Replacements in a nanobody against an ASPIC/UnbV domain-containing protein

The target is an ASPIC/UnbV domain-containing protein from Pseudomonadota.

Target sequence: MSGSGGSYLGPDSPSDSCATLRFDTQLASPKAQVIAGLQVGDILDIAFGQGGNQVVVALWNGAEAGGIVDPHLNQLRNCMNQNEQFQARVLNISGGQVRVRVYHV

Starting nanobody, numbered sequentially along the chain: QVQLVESGGGLVQAGGSLRLSCAASGFTVGNFLMAWFRRAPGKEREFVAAILPSSSSTYYADSVKGRFTISRDHAKNTVSLQMNSLRPEDTAVYYCAATQGVSGTVSSPDNYSYWGQGTRVTVSA

Computed backbone of the complex, before any changes:
């Protein structure tokens, strides 16, 4: 059911959806100086950026590597506003582009 | 409206421990990037530790890693810095800092909007 999370879900209520949220995406606006130090398998922290909890960024060692712009972004923001923690694993680095897997910790 | 108040500083012998606390008002500590910086006499402010908003992820300066621990207490709306194995070179005024959201690097003081007045830590040989 698209947009599931309605009030009528049984044992699989919307409250479990943050723990299973996982998706692959490409970092938006990658920061060249930061991503130059990345390797496949590196772990990035997911955090709110500037802009009142609208912008979500991936951090490498405390520095912004790029943003998360993805169809899952609204769901991700909702989970982060509930104090759920996320990280991203680097899957591929090619031509200044970085693909990651975002997952719940 | 936003205020940060540090406490817990004092005089301690080398090898000893102190716990600093930063009480926040006007915002919820869990929603902000929170950090500790320090300034020794005659030096620039130095990054010590940070804890991410809506997360338990933490970052430390190399000089304190393994000895200091930053933590957050949602119930008391505080951020703490547990300092173990203190050295004379840890002598400084310690400042609590906060900002909404991460921009650039967590270790740059220019990225923080709010600052406390500081608490003095003196580590004697």
């Amino acid at each position: 059911m698209s947009g599931s999370g309605g009030s009528y879900l049984g044992p699989d209520s919307p409250s479990d959806s943050c723990a299973t949220l996982r998706f692959d995406t490409q970092l938006a606006s990658p920061k060249a100086q930061v991503i130059a130090g990345l390797q496949v398998g590196d772990i990035l922290d997911i955090a709110f950026g500037q802009g009142g909890n609208q912008v979500v960024v991936a951090l490498w060692n405390g520095a912004e590597a790029g943003g998360i712009v993805d169809p899952h972004l609204n769901q991700l923001r909702n989970c982060m506003n509930q104090n759920e923690q996320f990280q991203a694993r680097v899957l591929n680095i090619s031509g200044g582009q970085v693909r990651v897997r975002v997952y719940h910790v | 409206q936003v205020q940060l108040v540090e406490s817990g500083g004092g005089l301690v012998q080398a090898g000893g421990s102190l716990r600093l606390s930063c009480a926040a008002s006007g915002f919820t500590v869990g929603n902000f990037l929170m950090a500790w910086f320090r300034r020794a006499p005659g030096k620039e402010r130095e990054f010590v530790a940070a804890i991410l908003p809506s997360s338990s992820s933490t970052y430390y300066a190399d000089s304190v890693k393994g000895r200091f621990t930053i933590s957050r207490d949602h119930a008391k709306n505080t951020v703490s810095l547990q300092m173990n194995s203190l050295r004379p070179e840890d002598t400084a005024v310690y400042y609590c800092a906060a900002t909404q959201g991460v921009s650039g690097t967590v270790s740059s003081p220019d990225n923080y909007s709010y600052w406390g007045q500081g608490t003095r830590v003196t580590v004697s040989a």

All structures and all changes in binding described here are computed predictions, not measurements.

How does G101R alter the way the binder recognises the target?

Result: Predicted recognition worsens sharply compared with the starting design. Gly101, in the binder's CDR3 loop, lies in light contact with the target's Phe48, Gly49 and Gln50. With arginine there, the complex cannot be modelled reliably, so the new contacts are unknown. A long, charged side chain may not fit where glycine has only a hydrogen.

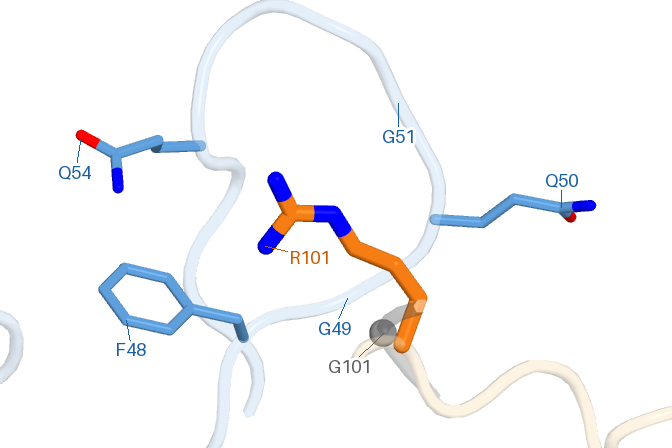
G101R, with the old residue in gray, the new side chain in orange and target residues, including Phe48, Gly49 and Gln50, in blue. The close-ups each come from a single predicted structure, whose polar contacts are dashed; only those that persist from model to model count as bonds in the text.

Is the G101L mutant worth synthesizing if the goal is tighter binding?

Result: No, it is predicted to bind far worse than the starting design. Leucine is uncharged and could in principle suit the target's Phe48, yet glycine's light contacts give way to an uncertain placement of the whole binder. This suggests that charge alone does not explain the arginine result.

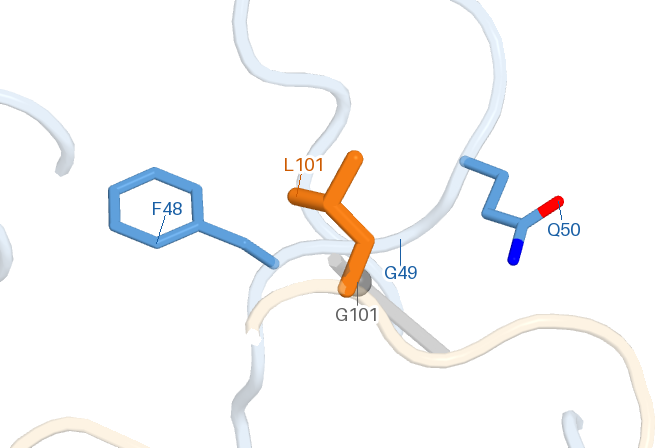
G101L beside the target's Phe48, Gly49 and Gln50.

If S55F/T99H is introduced, does binding go down?

Result: No, predicted binding holds steady, and the starting design is kept. In CDR2, Ser55 only grazes the target's Gln85, whereas the larger Phe55 rests against it. In CDR3, His99 gives up the faint contact of Thr99 with the target's Gln50, while the binder's Ser103 gains a hydrogen bond to that glutamine. The two replacements may each matter little, or they may cancel.

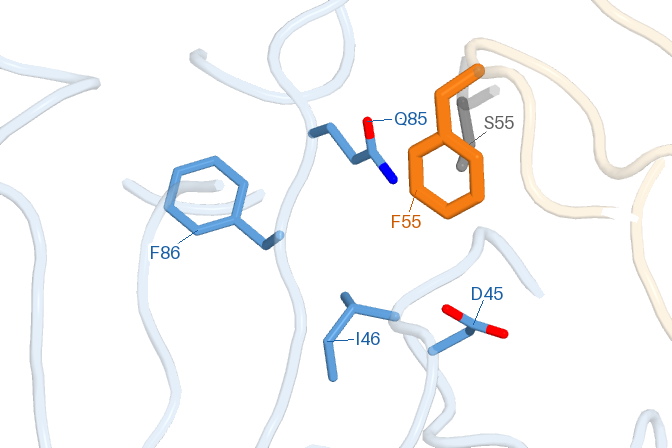
S55F with the target's Asp45, Ile46, Gln85 and Phe86.

Does the G101D mutant retain less affinity than the best design so far?

Result: Yes, it is predicted to retain far less. Aspartate puts a short, acidic side chain where glycine skims the target's Phe48, Gly49 and Gln50, and no dependable bound arrangement emerges. Positive, hydrophobic and negative side chains all fare badly, so the position probably needs glycine's small size or the backbone angles it allows.

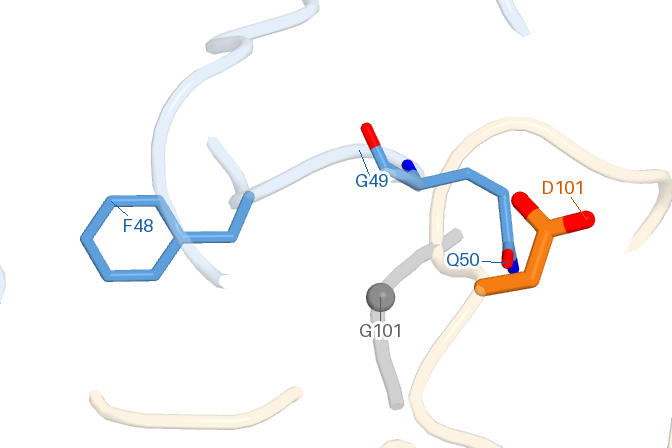
G101D, laid onto the earlier design's pose, beside the target's Phe48, Gly49 and Gln50.

Put plainly, does L52W help or harm binding?

Result: It greatly harms predicted binding. Leu52 in CDR2 sits against the target's Asp45 and Leu59, the latter a natural hydrophobic partner. The tryptophan mutant has no trustworthy placement on the target. A likely reading is that a space suited to leucine cannot take a broad, rigid ring system.

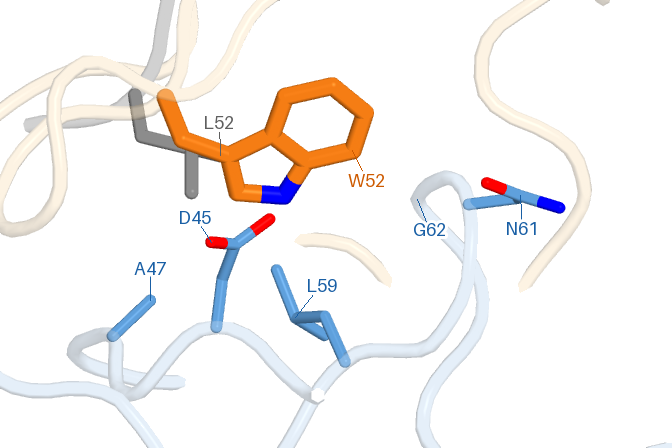
L52W among the target's Asp45, Ala47, Leu59, Asn61 and Gly62.

Should we expect Q100N to boost binding?

Result: No, expect essentially no change. Gln100 in CDR3 brushes the target's Gln50, Gly52 and Asn53. Asn100 carries the same amide on a shorter arm and brushes the target's Phe48, Gly49, Gly52 and Asn53. Trading one set of marginal contacts for another seems to matter little, and the starting design remains the best design so far.

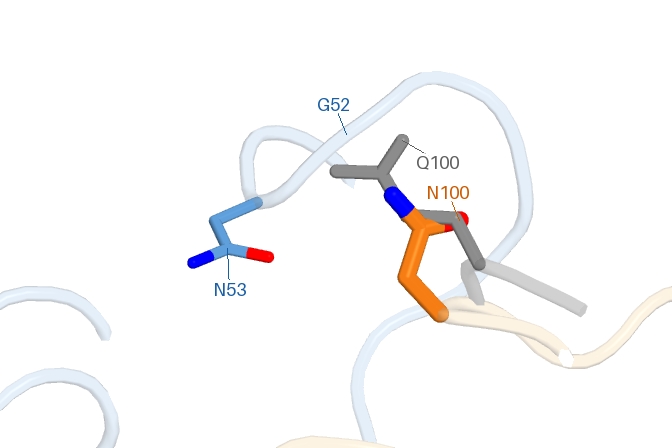
Q100N near the target's Gly52 and Asn53.

How does S57K/V102H alter recognition of the target?

Result: Recognition is predicted to become much worse. Ser57 in CDR2 hydrogen-bonds to the target's Asp45 and Gln85. Val102 in CDR3 pairs its backbone with that of the target's Phe48 and leans on the target's Leu59. The mutant cannot be placed with confidence. Lysine might crowd its site despite the nearby negative charge, or histidine might spoil a hydrophobic fit, but their effects cannot be separated.

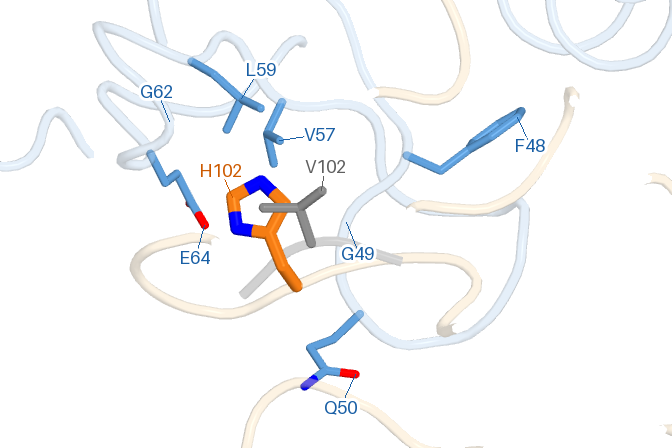
V102H with target residues including Phe48, Val57, Leu59 and Glu64.

Is the T99V mutant worth making for tighter binding?

Result: Yes, probably, since it is predicted to bind better. Valine has nearly the shape of threonine, with a methyl in place of the hydroxyl. Both residues make only glancing contact with the target's Gln50, so the contacts do not explain the gain. Valine may help support the shape of CDR3. T99V is carried forward.

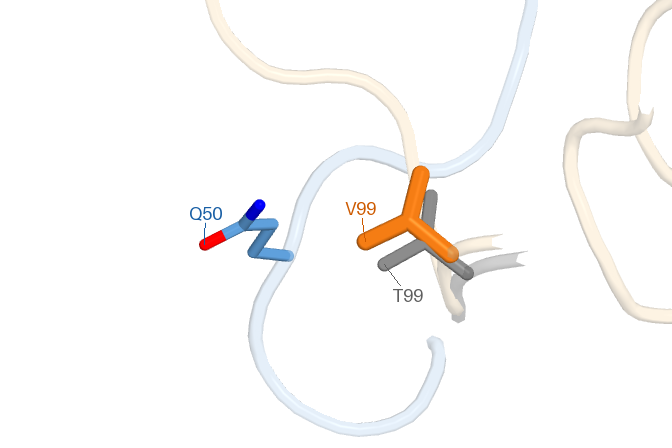
T99V near the target's Gln50.

If S57V/T105S is added, does binding go down?

Result: No, predicted binding goes up. In the best design so far, Ser57 both touches and hydrogen-bonds to the target's Asp45. Val57, which has no hydroxyl, keeps only the packing. In CDR3, Ser105 stays against the target's Ala63 but lacks the hydrogen bond from Thr105 to the backbone of the target's Gly62. The binder's Leu52 also loses its contact with Asp45.

These losses do not account for an improvement, and neither replacement can be credited alone. Both join T99V in the best design so far.

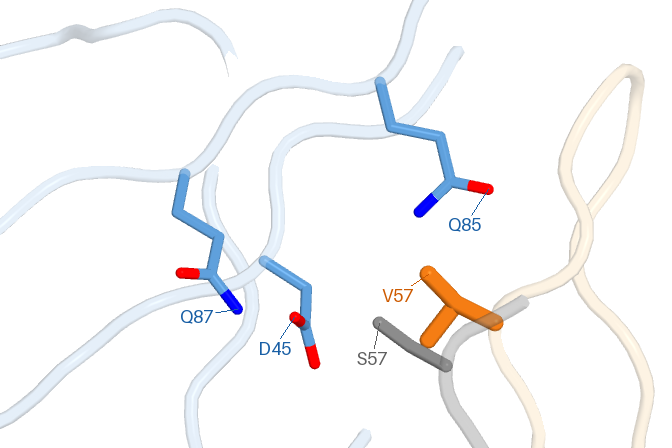
S57V with the target's Asp45, Gln85 and Gln87.

Does the P53A/S56G mutant retain less affinity than the best design so far?

Result: No, its computed affinity is about the same. In CDR2, Ala53 loses proline's slight contact with the target's Phe48, and Gly56 loses serine's hydrogen bond to the target's Gln85. The binder's Val57 also leaves the target's Asp45, and its Gly104 loses a backbone hydrogen bond to the target's Glu64. New contacts may compensate, as the binder's Ser55 settles against Gln85 and its Ser103 bonds to the target's Gln50. The pair is not kept.

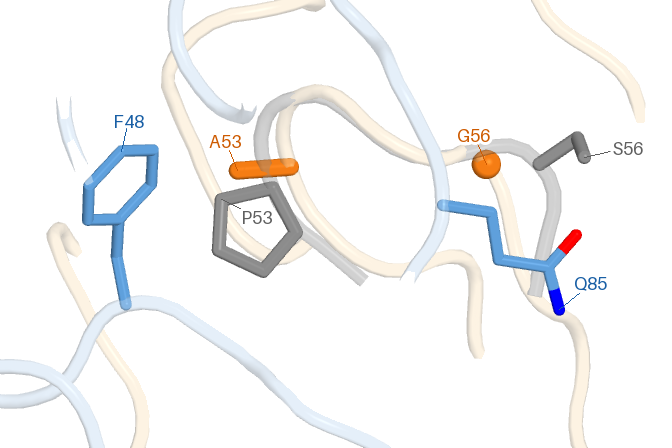
P53A/S56G with the target's Phe48 and Gln85.

In plain terms, does G104N help or harm binding?

Result: It harms predicted binding, so glycine stays. Gly104 in CDR3 pairs backbone to backbone with the target's Glu64 and makes a further hydrogen bond from its backbone to that residue. Asn104 keeps only the pairing. The further bond also disappears in P53A/S56G at no net cost, so the penalty may partly reflect the strain of fitting a side chain into this loop.

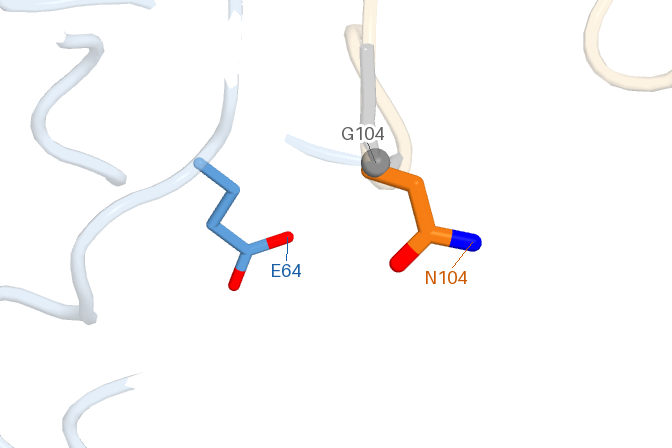
G104N beside the target's Glu64.

Should we expect a boost from S103Q?

Result: No, expect binding to stay about level. Ser103 in CDR3 lies against the target's Gln50, and the longer Gln103 keeps that contact while adding a hydrogen bond. Elsewhere, the binder's Val57 comes away from the target's Asp45. The changes may offset each other, or the new bond may merely replace one to water. Serine is retained.

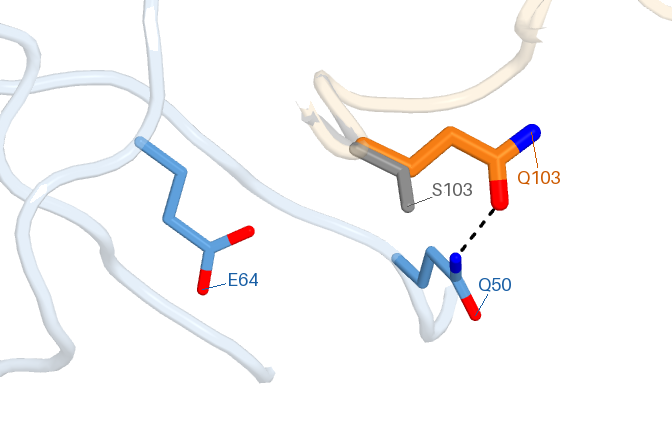
S103Q with the target's Gln50 and Glu64.

How does S54N alter the way the binder recognises the target?

Result: Predicted recognition improves. Ser54 in CDR2 rests on the target's Phe48. Asn54 preserves that contact and adds a hydrogen bond to the target's Asn83, plausibly because its amide reaches farther than serine's hydroxyl. S54N is carried forward alongside S57V, T99V and T105S.

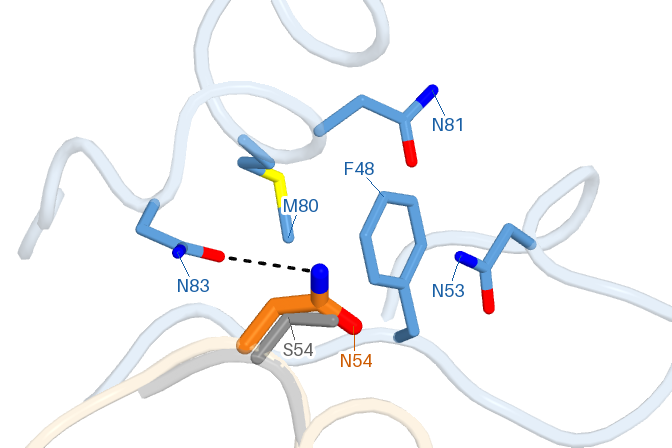
S54N among the target's Phe48, Asn53, Met80, Asn81 and Asn83.

Is the S55G mutant worth synthesizing for tighter binding?

Result: No, it is predicted to bind worse and is set aside. Ser55 lightly touches the target's Gln85, while Gly55 lightly touches the target's Asn83. The larger change is next door, where the binder's Ser56 loses its backbone and side-chain hydrogen bonds to Gln85. Glycine may loosen the turn that holds Ser56 in place.

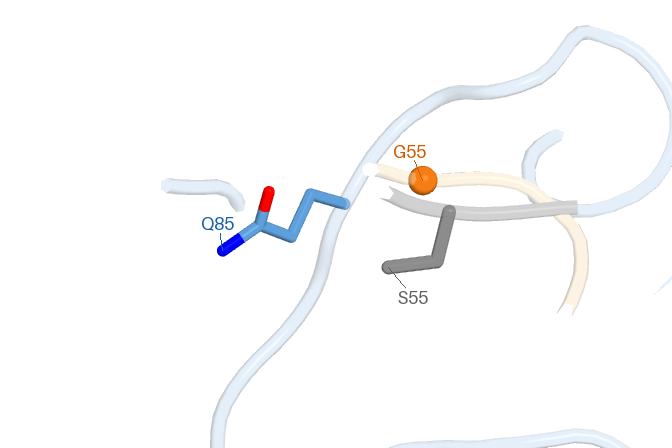
S55G near the target's Gln85.

If S55P is introduced instead, does binding go down?

Result: Yes, predicted binding drops, and serine stays. Pro55 makes fuller contact with the target's Gln85, but the binder's Ser56 again loses its hydrogen bonds to that residue, and its Asn54 slips off the target's Phe48. Glycine and proline both have unusual backbone preferences, whereas phenylalanine is tolerated in the earlier S55F/T99H mutant. Loop shape therefore seems to matter more here than side-chain size.

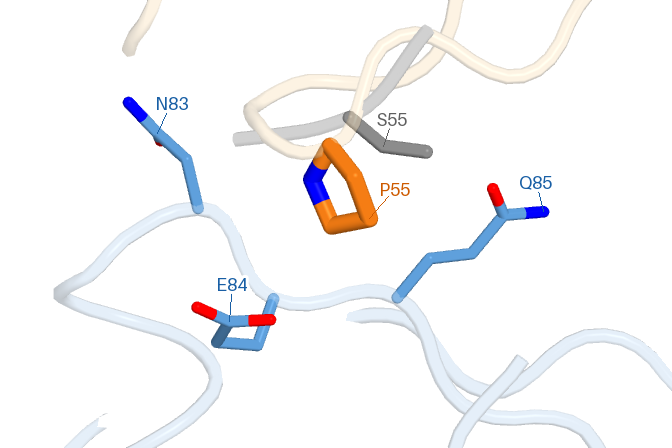
S55P with the target's Asn83, Glu84 and Gln85.

Does the P53I/N54S mutant retain less affinity than the best design so far?

Result: Yes, it is predicted to retain less, and it is not kept. Ile53 lacks proline's faint contact with the target's Phe48. Ser54 loses asparagine's contact with Phe48 and only grazes the target's Asn83, without a hydrogen bond. The binder's Leu52 also leaves the target's Leu59, and its Ser56 no longer bonds to the target's Gln85.

The binder's Asn31 gains a hydrogen bond to the target's Asn53 and its Ser55 moves against Gln85, apparently without making up the difference. Undoing S54N probably contributes to the decline, and isoleucine may also shift CDR2.

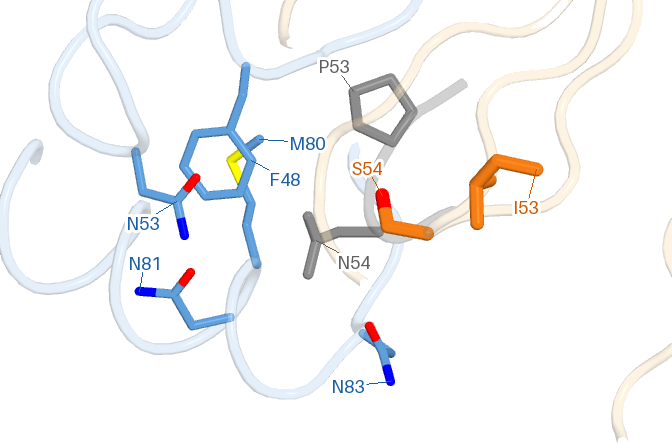
P53I/N54S with the target's Phe48, Asn53, Met80, Asn81 and Asn83.

The best design overall is S54N/S57V/T99V/T105S. It is predicted to bind far better than the starting design, and its interface is modelled with confidence.

Final sequence: QVQLVESGGGLVQAGGSLRLSCAASGFTVGNFLMAWFRRAPGKEREFVAAILPNSSVTYYADSVKGRFTISRDHAKNTVSLQMNSLRPEDTAVYYCAAVQGVSGSVSSPDNYSYWGQGTRVTVSA

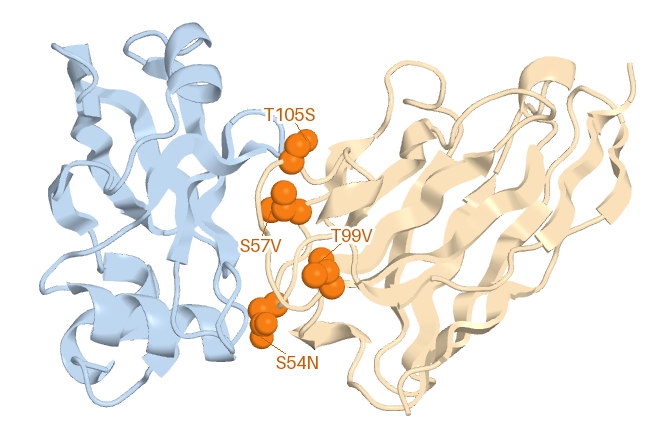
The whole final complex, with the target in pale blue, the binder in pale orange and the side chains that differ from the start as orange spheres.

Against this target, the predictions favor a CDR3 that binds largely through its backbone and keeps its side chains compact. The binder's Val102, Gly104 and Val106 pair with the backbones of the target's Phe48, Glu64 and Gly62, respectively. Val102 also meets the target's Leu59, and Ser105 meets its Ala63. Glycine is preferred at binder positions 101 and 104, and valine at 99. Position 100 accepts glutamine or asparagine, and 103 accepts serine or glutamine against the target's Gln50.

In CDR2, they favor a medium-sized hydrophobic Leu52 against the target's Leu59, an amide at 54 that touches the target's Phe48 and reaches its Asn83, and a turn that presents Ser56 to the target's Gln85, although one double mutant loses that bond without penalty. Val57 is favored together with Ser105. The binder's Tyr59, never varied, hydrogen-bonds to the target's Asp45 and lies against its Asn61 and Gly62.

The predictions argue most strongly against a side chain at binder position 101, tryptophan at 52 and the S57K/V102H pair. They also disfavor asparagine at 104, glycine or proline at 55, and P53I/N54S. Overall, they favor modest changes in size that preserve the fit of both loops.